A binder at this site had to cover hydrophobic side chains set among lysines, arginines and glutamates, on a surface made of both helix and strand. The target was an archaeal mRNA interferase toxin of the RelE/StbE family, from a type II toxin-antitoxin system.

Target sequence: MKYKIKTTKPFEKDFKNSNKNIREIAINKIEKLRNNPHSFKRLHGSLKGKYSLRVGEYRIVYAIDDDKKEVILYCLSHRKKVYERV

Starting nanobody (VHH): EVQLVESGGGVVQPGGSLRLSCAASGSIGIIKSMAWYRQAPGKQRELVALIKTSGSTKSADSVKGRFTISRVNAKDTVYLQMNSLRPEDTALYYCYMLILGPEGKRDYWGQGTLVTVSS

The predicted pose of the binder on its target:
């Protein structure tokens, strides 16, 4: 069972502004979301319903649409700033 | 949308060198891999070289040791350095990129740049 990975403009901007090492790690870890997107950290509060995937000191915030079998990437943010992003 | 623009093609003598460039423009998503393909008259399009975001590469046996694919990480640009060119390398060379975007993963192709190797 595979999920389709989709980006957003904020995520793409964050990705392009990150360093090479973070971009390489992010690409590899995003592939893990195709098979098992529910297995990573669930977020709470203002980000309830979203998930977090660790990429070094950064986090990919994403949502899962189980009806469409899609994963939507929202941002790539430093771990200390995840809840400051919308 | 994403457009790929090749440059660097031309006419060169056997044994010569050329460097092809391809730049992506437009609303570019996340580039996962880049490649060069070529198609000679009457032949099928074939992979020449591919580079992944990790930096790992692979090349066709026919260009081993002669062609090198590379990229600049901060730019959406891929290069093909072609050395020791031979007449059989004459072909239309196409840039290819695999890009992850809002619609998912998609293939993008350039219009091609002609390389002619002749004495």
């Amino acid at each position: 069972m595979k999920y389709k990975i989709k980006t957003t403009k904020p995520f793409e901007k964050d990705f392009k502004n990150s360093n090479k090492n973070i971009r390489e790690i992010a690409i590899n870890k995003i592939e893990k979301l195709r098979n098992n997107p529910h297995s990573f950290k669930r977020l709470h509060g203002s980000l309830k319903g979203k998930y977090s995937l660790r990429v070094g000191e950064y986090r990919i915030v994403y949502a899962i649409d189980d009806d469409k079998k899609e994963v939507i990437l929202y941002c790539l943010s430093h771990r200390k700033k995840v809840y400051e992003r919308v | 949308e994403v457009q790929l623009v090749e440059s660097g093609g031309g006419v060169v003598q056997p044994g010569g060198s050329l460097r092809l460039s391809c730049a992506a423009s437009g609303s570019i998503g996340i580039i996962k891999s880049m490649a060069w393909y070529r198609q000679a008259p009457g032949k099928q399009r074939e992979l020449v070289a591919l580079i992944k975001t990790s930096g790992s590469t692979k090349s066709a046996d026919s260009v081993k040791g002669r062609f090198t694919i590379s990229r600049v990480n901060a730019k959406d640009t891929v290069y093909l350095q072609m050395n020791s060119l031979r007449p059989e390398d004459t072909a239309l060379y196409y840039c290819y990129m695999l890009i992850l975007g809002p619609e998912g993963k998609r293939d993008y192709w350039g219009q091609g740049t002609l390389v002619t190797v002749s004495s």

All structures and effects on binding came from computation, not experiment. Residues were numbered sequentially along each chain, without an antibody scheme. Each design was made from, and compared with, the best one so far, called the template.

## Design 1: Lys32Leu/Thr53Asn

Lys32Leu in CDR1 and Thr53Asn in CDR2 together increased predicted affinity. Both positions lay against target Ile27 before and after, but leucine gave up the lysine's salt bridge to target Glu31. A nonpolar neighbour may have suited Ile27 better, although neither replacement was tested alone. This design became the template.

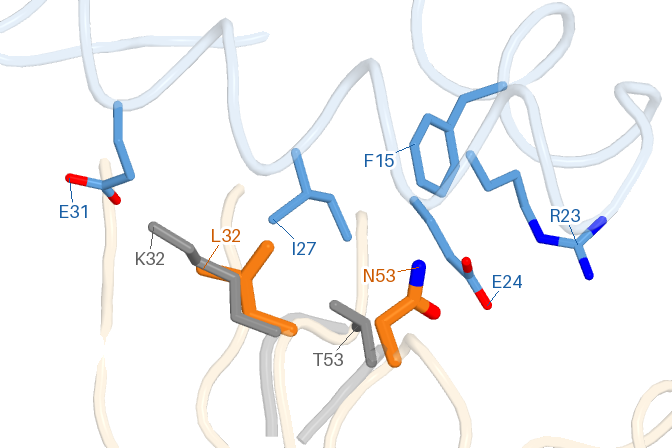
Lys32Leu/Thr53Asn, with old side chains in gray, new ones in orange, and target Phe15, Arg23, Glu24, Ile27 and Glu31 in blue. These views use one predicted model apiece and draw its polar contacts as dashes; the discussion ignores those that don't recur across predictions.

## Design 2: Gly29Arg

With Gly29Arg in CDR1, the design ranked far worse. The glycine had only grazed target Glu12 and Lys16, and the variant could not be placed reliably on the toxin. There was probably too little room for a long side chain beside this helix.

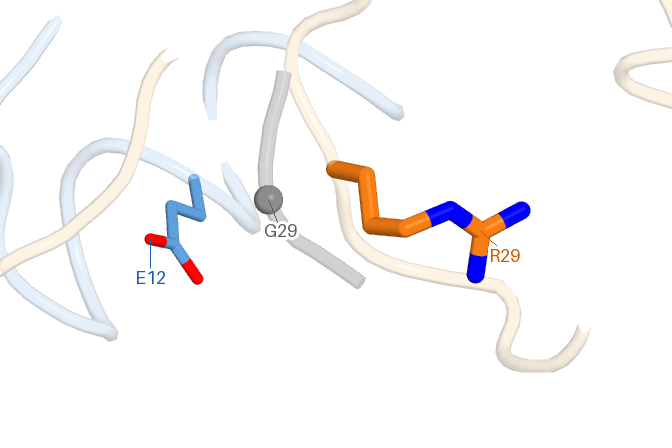
Gly29Arg with target Glu12.

## Design 3: Gly101Asn

The CDR3 replacement Gly101Asn gave a poorer predicted binder. Glycine had hydrogen-bonded to Thr7 in the target's strand, including a bond between the two backbones. Asparagine, in a different binding pose, only brushed target Phe15 and Ile27. Pairing with the strand may have required glycine's small size or flexibility.

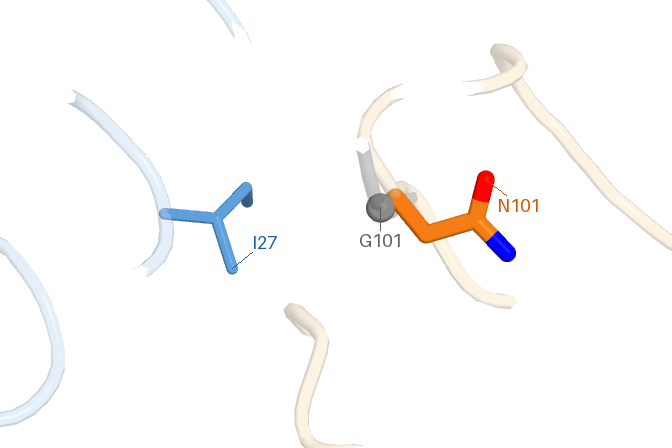
Gly101Asn with target Ile27, the old binder superimposed on the new pose.

## Design 4: Ile28Trp/Ile31Pro

Predicted affinity decreased with Ile28Trp/Ile31Pro in CDR1. The pose shifted, and position 28 exchanged its backbone hydrogen bond to target Lys16 for a glancing contact with Glu12. Position 31 lost its light contact with target Ile27. Either the bulky indole or the rigid proline could have distorted the loop.

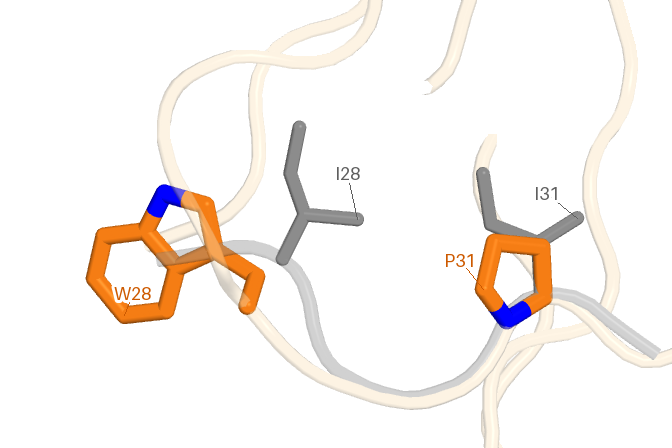
Ile28Trp/Ile31Pro, with no target residue near enough to draw.

## Design 5: Gly29Phe/Ile30Met

The CDR1 pair Gly29Phe/Ile30Met ranked far below the template. Binder Ile30 had rested on Phe11, Glu12 and Phe15 of the target helix, with Gly29 skimming the surface next to it. No dependable pose remained. Crowding at position 29 would fit Design 2, but the methionine's share could not be separated.

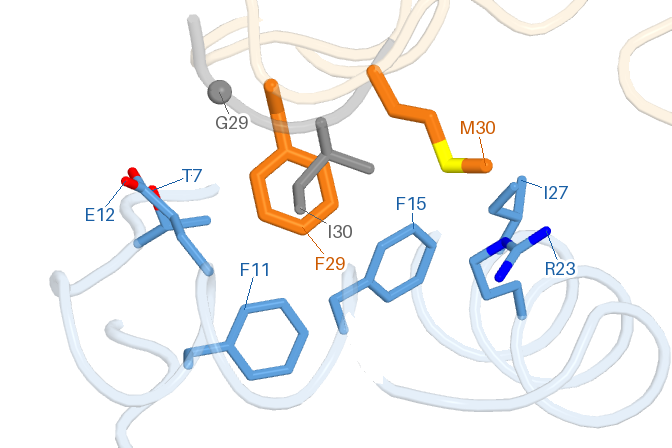
Gly29Phe/Ile30Met with target Thr7, Phe11, Glu12, Phe15, Arg23 and Ile27.

## Design 6: Ser54Tyr

Ser54Tyr, in CDR2, was expected to reduce affinity greatly. Tyrosine packed against target Glu24, as serine had, but the binder shifted. Accommodating the ring may have disturbed the fit elsewhere, though the local contacts did not explain so large a loss.

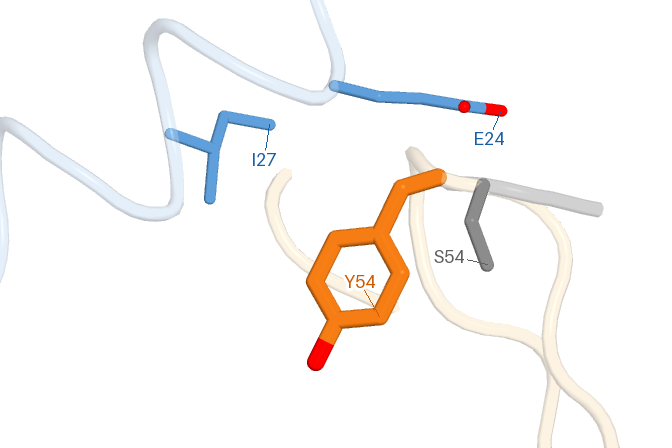
Ser54Tyr with target Glu24 and Ile27.

## Design 7: Ile30Trp

Ile30Trp in CDR1 made a much poorer predicted binder. Isoleucine had fitted against target Phe11, Glu12 and Phe15, whereas tryptophan left the binder's placement uncertain. The two phenylalanines offered a hydrophobic surface, but apparently not the space for an indole.

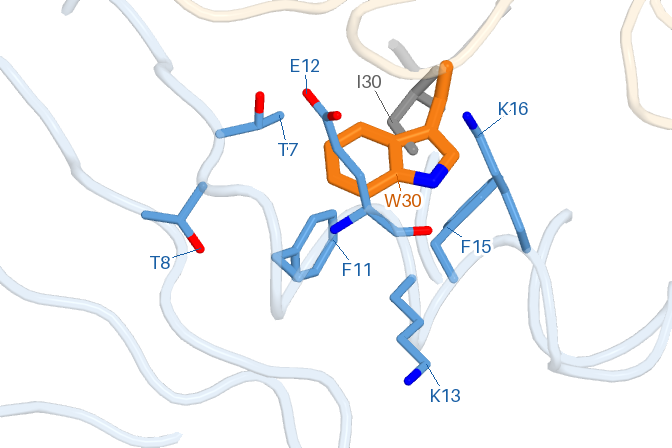
Ile30Trp overlaid on the earlier pose, with target residues including Phe11, Glu12 and Phe15.

## Design 8: Ile28Thr

Ile28Thr in CDR1 left predicted affinity essentially unchanged. The hydrogen bond to target Lys16 survived, presumably because it used the binder's backbone and threonine preserved a compact, branched shape. The template kept Ile28.

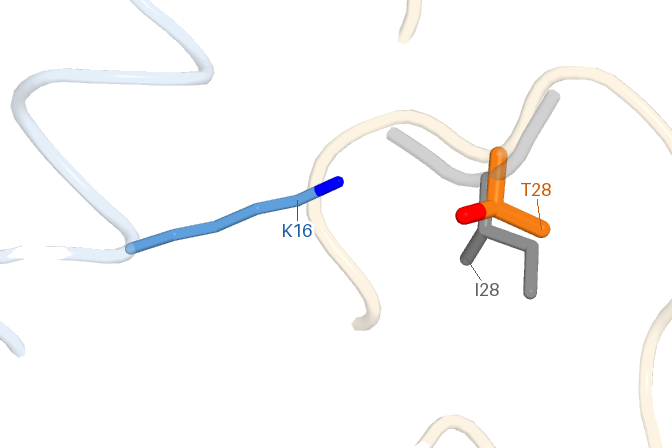
Ile28Thr with target Lys16.

## Design 9: Ser54Asp/Gly101Ser

Combining Ser54Asp in CDR2 with Gly101Ser in CDR3 decreased predicted affinity. The binder adopted another pose, in which position 54 left target Glu24 for a faint contact with Lys6, and position 101 lost its bonds to target Thr7 and just reached Phe15. Repulsion between Asp54 and target Glu24 was one plausible cause, and disrupted strand pairing another.

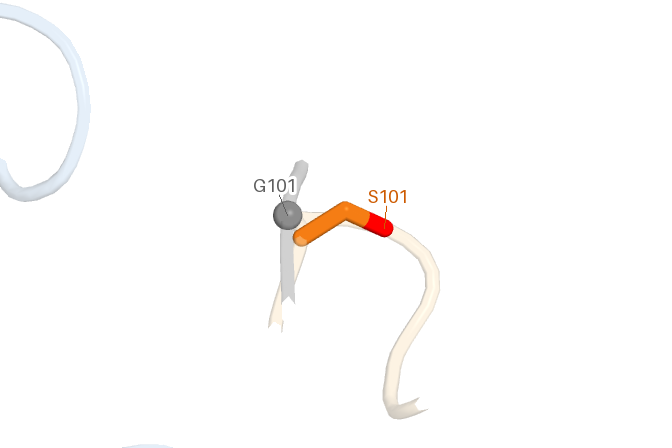
Gly101Ser, with the old binder superimposed on the new pose and no target residue near enough to draw.

## Design 10: Ile28Trp

On its own, Ile28Trp in CDR1 ranked far worse. The template's backbone bond to target Lys16 gave way to a complex with no well-defined arrangement. Since threonine had been tolerated, bulk was the likely problem. The contacts did not explain why the loss had been milder alongside Ile31Pro.

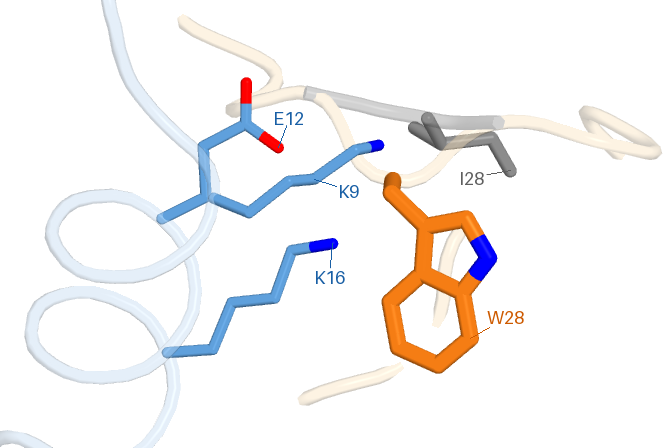
Ile28Trp overlaid on the earlier pose, with target Lys9, Glu12 and Lys16.

## Design 11: Ile30Arg/Pro102Asp

Ile30Arg/Pro102Asp, spanning CDR1 and CDR3, sharply decreased predicted affinity. No trustworthy pose emerged. Arginine put a charge where isoleucine had covered target Phe11 and Phe15, while aspartate replaced a proline that had lightly met target Lys6, Thr7 and Glu12. Lost hydrophobic packing, a looser CDR3 or repulsion from Glu12 could each have contributed.

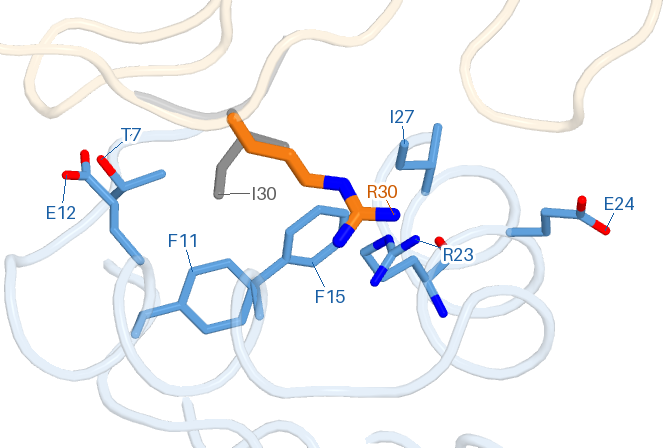
Ile30Arg overlaid on the earlier pose, with target residues including Phe11, Glu12, Phe15 and Ile27.

## Design 12: Asn53Ser

The design carrying Asn53Ser in CDR2 ranked about level with the template. Asparagine had packed against target Ile27, while the shorter serine only skimmed Glu24 and Ile27. Binder Ile30 also lost its packing on target Glu12. These contacts seemed dispensable in this setting, and Asn53 stayed in the template.

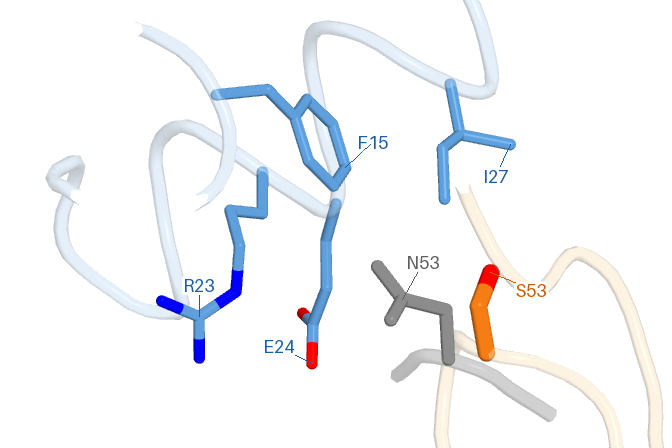
Asn53Ser with target Phe15, Arg23, Glu24 and Ile27.

## Design 13: Asn53Asp

At the same CDR2 position, Asn53Asp was expected to reduce affinity substantially. Packing on target Ile27 disappeared, and in the altered pose aspartate made only marginal contact with target Arg23. Aspartate is about the size of asparagine, and neutral serine had been tolerated, so charge was the likely cause. In the template's pose, a carboxylate would have sat beside the target's nonpolar Ile27 and acidic Glu24.

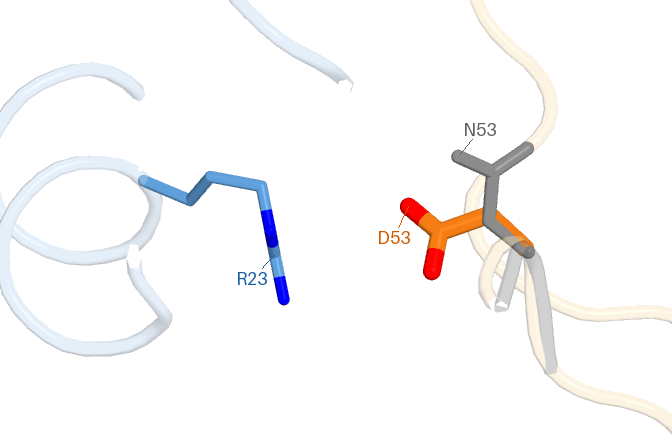
Asn53Asp with target Arg23, the old binder superimposed on the new pose.

## Design 14: Leu32Phe/Gly101Glu

Leu32Phe in CDR1 with Gly101Glu in CDR3 produced a far poorer predicted binder. Leucine had leaned on target Ile27 and glycine had bonded to target Thr7, but the variant had no convincing placement. The result agreed with the other replacements of Gly101, although the larger ring at position 32 may also have mattered.

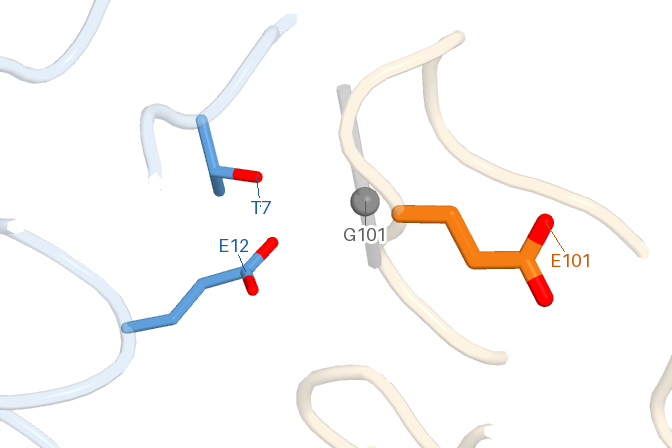
Gly101Glu with target Thr7 and Glu12.

## Design 15: Lys105Tyr

With Lys105Tyr in CDR3, the design ranked better. In the template, lysine had formed a salt bridge with target Glu31 but sat close to the like charge of Arg34. Tyrosine hydrogen-bonded to Glu31 and packed against target Ile5 and Arg34, so it probably relieved repulsion while covering more surface.

Elsewhere, binder Gly29 gained a backbone hydrogen bond to target Lys16, and binder Asn53 gained packing on target Phe15 and a hydrogen bond to Arg23. This design became the template.

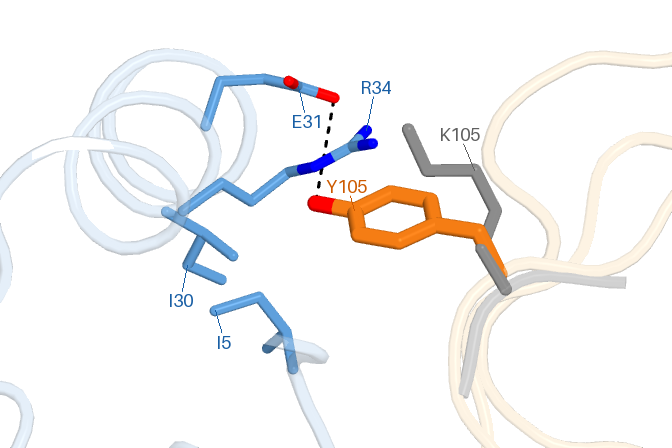
Lys105Tyr with target Ile5, Ile30, Glu31 and Arg34.

## Design 16: Leu98Tyr/Asp107Thr

Predicted affinity fell steeply with Leu98Tyr/Asp107Thr in CDR3. Neither position had a persistent target contact before or after, yet the pose changed. Direct contacts therefore offered no explanation, though one or both residues may have supported the loop's shape.

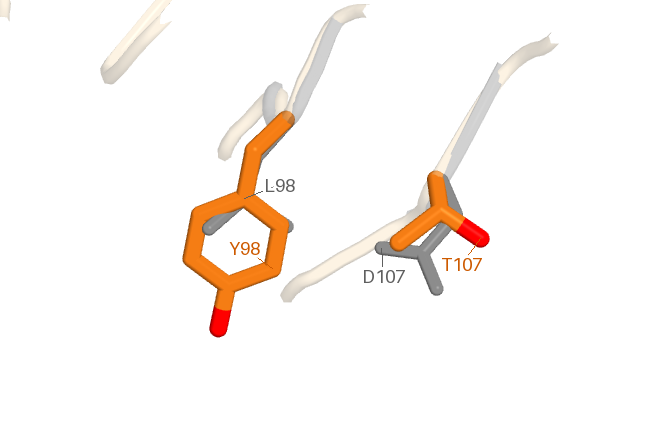
Leu98Tyr/Asp107Thr, with the old binder superimposed on the new pose and no target residue near enough to draw.

## The final design and what the predictions favored

The best overall was Design 15, carrying Lys32Leu/Thr53Asn/Lys105Tyr. It ranked far better than the starting nanobody, and its interface was predicted with confidence.

Final sequence: EVQLVESGGGVVQPGGSLRLSCAASGSIGIILSMAWYRQAPGKQRELVALIKNSGSTKSADSVKGRFTISRVNAKDTVYLQMNSLRPEDTALYYCYMLILGPEGYRDYWGQGTLVTVSS

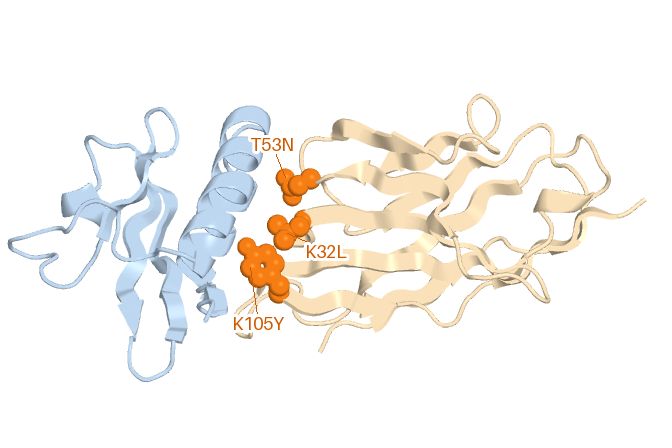
The final complex, with the target in pale blue, the binder in pale orange and the side chains changed from the start as orange spheres.

Along the target's helices, the predictions favored a compact CDR1. Binder Ser27 hydrogen-bonded to target Lys9, and the backbone at positions 28 and 29 held Lys16, with isoleucine or threonine acceptable at 28 and glycine preferred at 29. Medium aliphatic side chains suited the hydrophobic patch, with binder Ile30 on target Phe11 and Phe15, and binder Leu32 on Ile27. In CDR2, small, neutral, polar residues were favored at 53 and 54, near target Ile27 and Glu24.

At the target's strand, the preferred CDR3 packed Leu100 against Ile5 and Thr7 and paired Gly101 with the Thr7 backbone. At binder position 105, tyrosine offered a neutral ring for target Ile5 and Arg34 and a hydrogen bond for Glu31.

The predictions disfavored large side chains at binder positions 28, 29, 30 and 54, a negative charge at 53, and every design that replaced Gly101. They also argued for caution with Leu98 and Asp107, even though neither made steady contact with the toxin.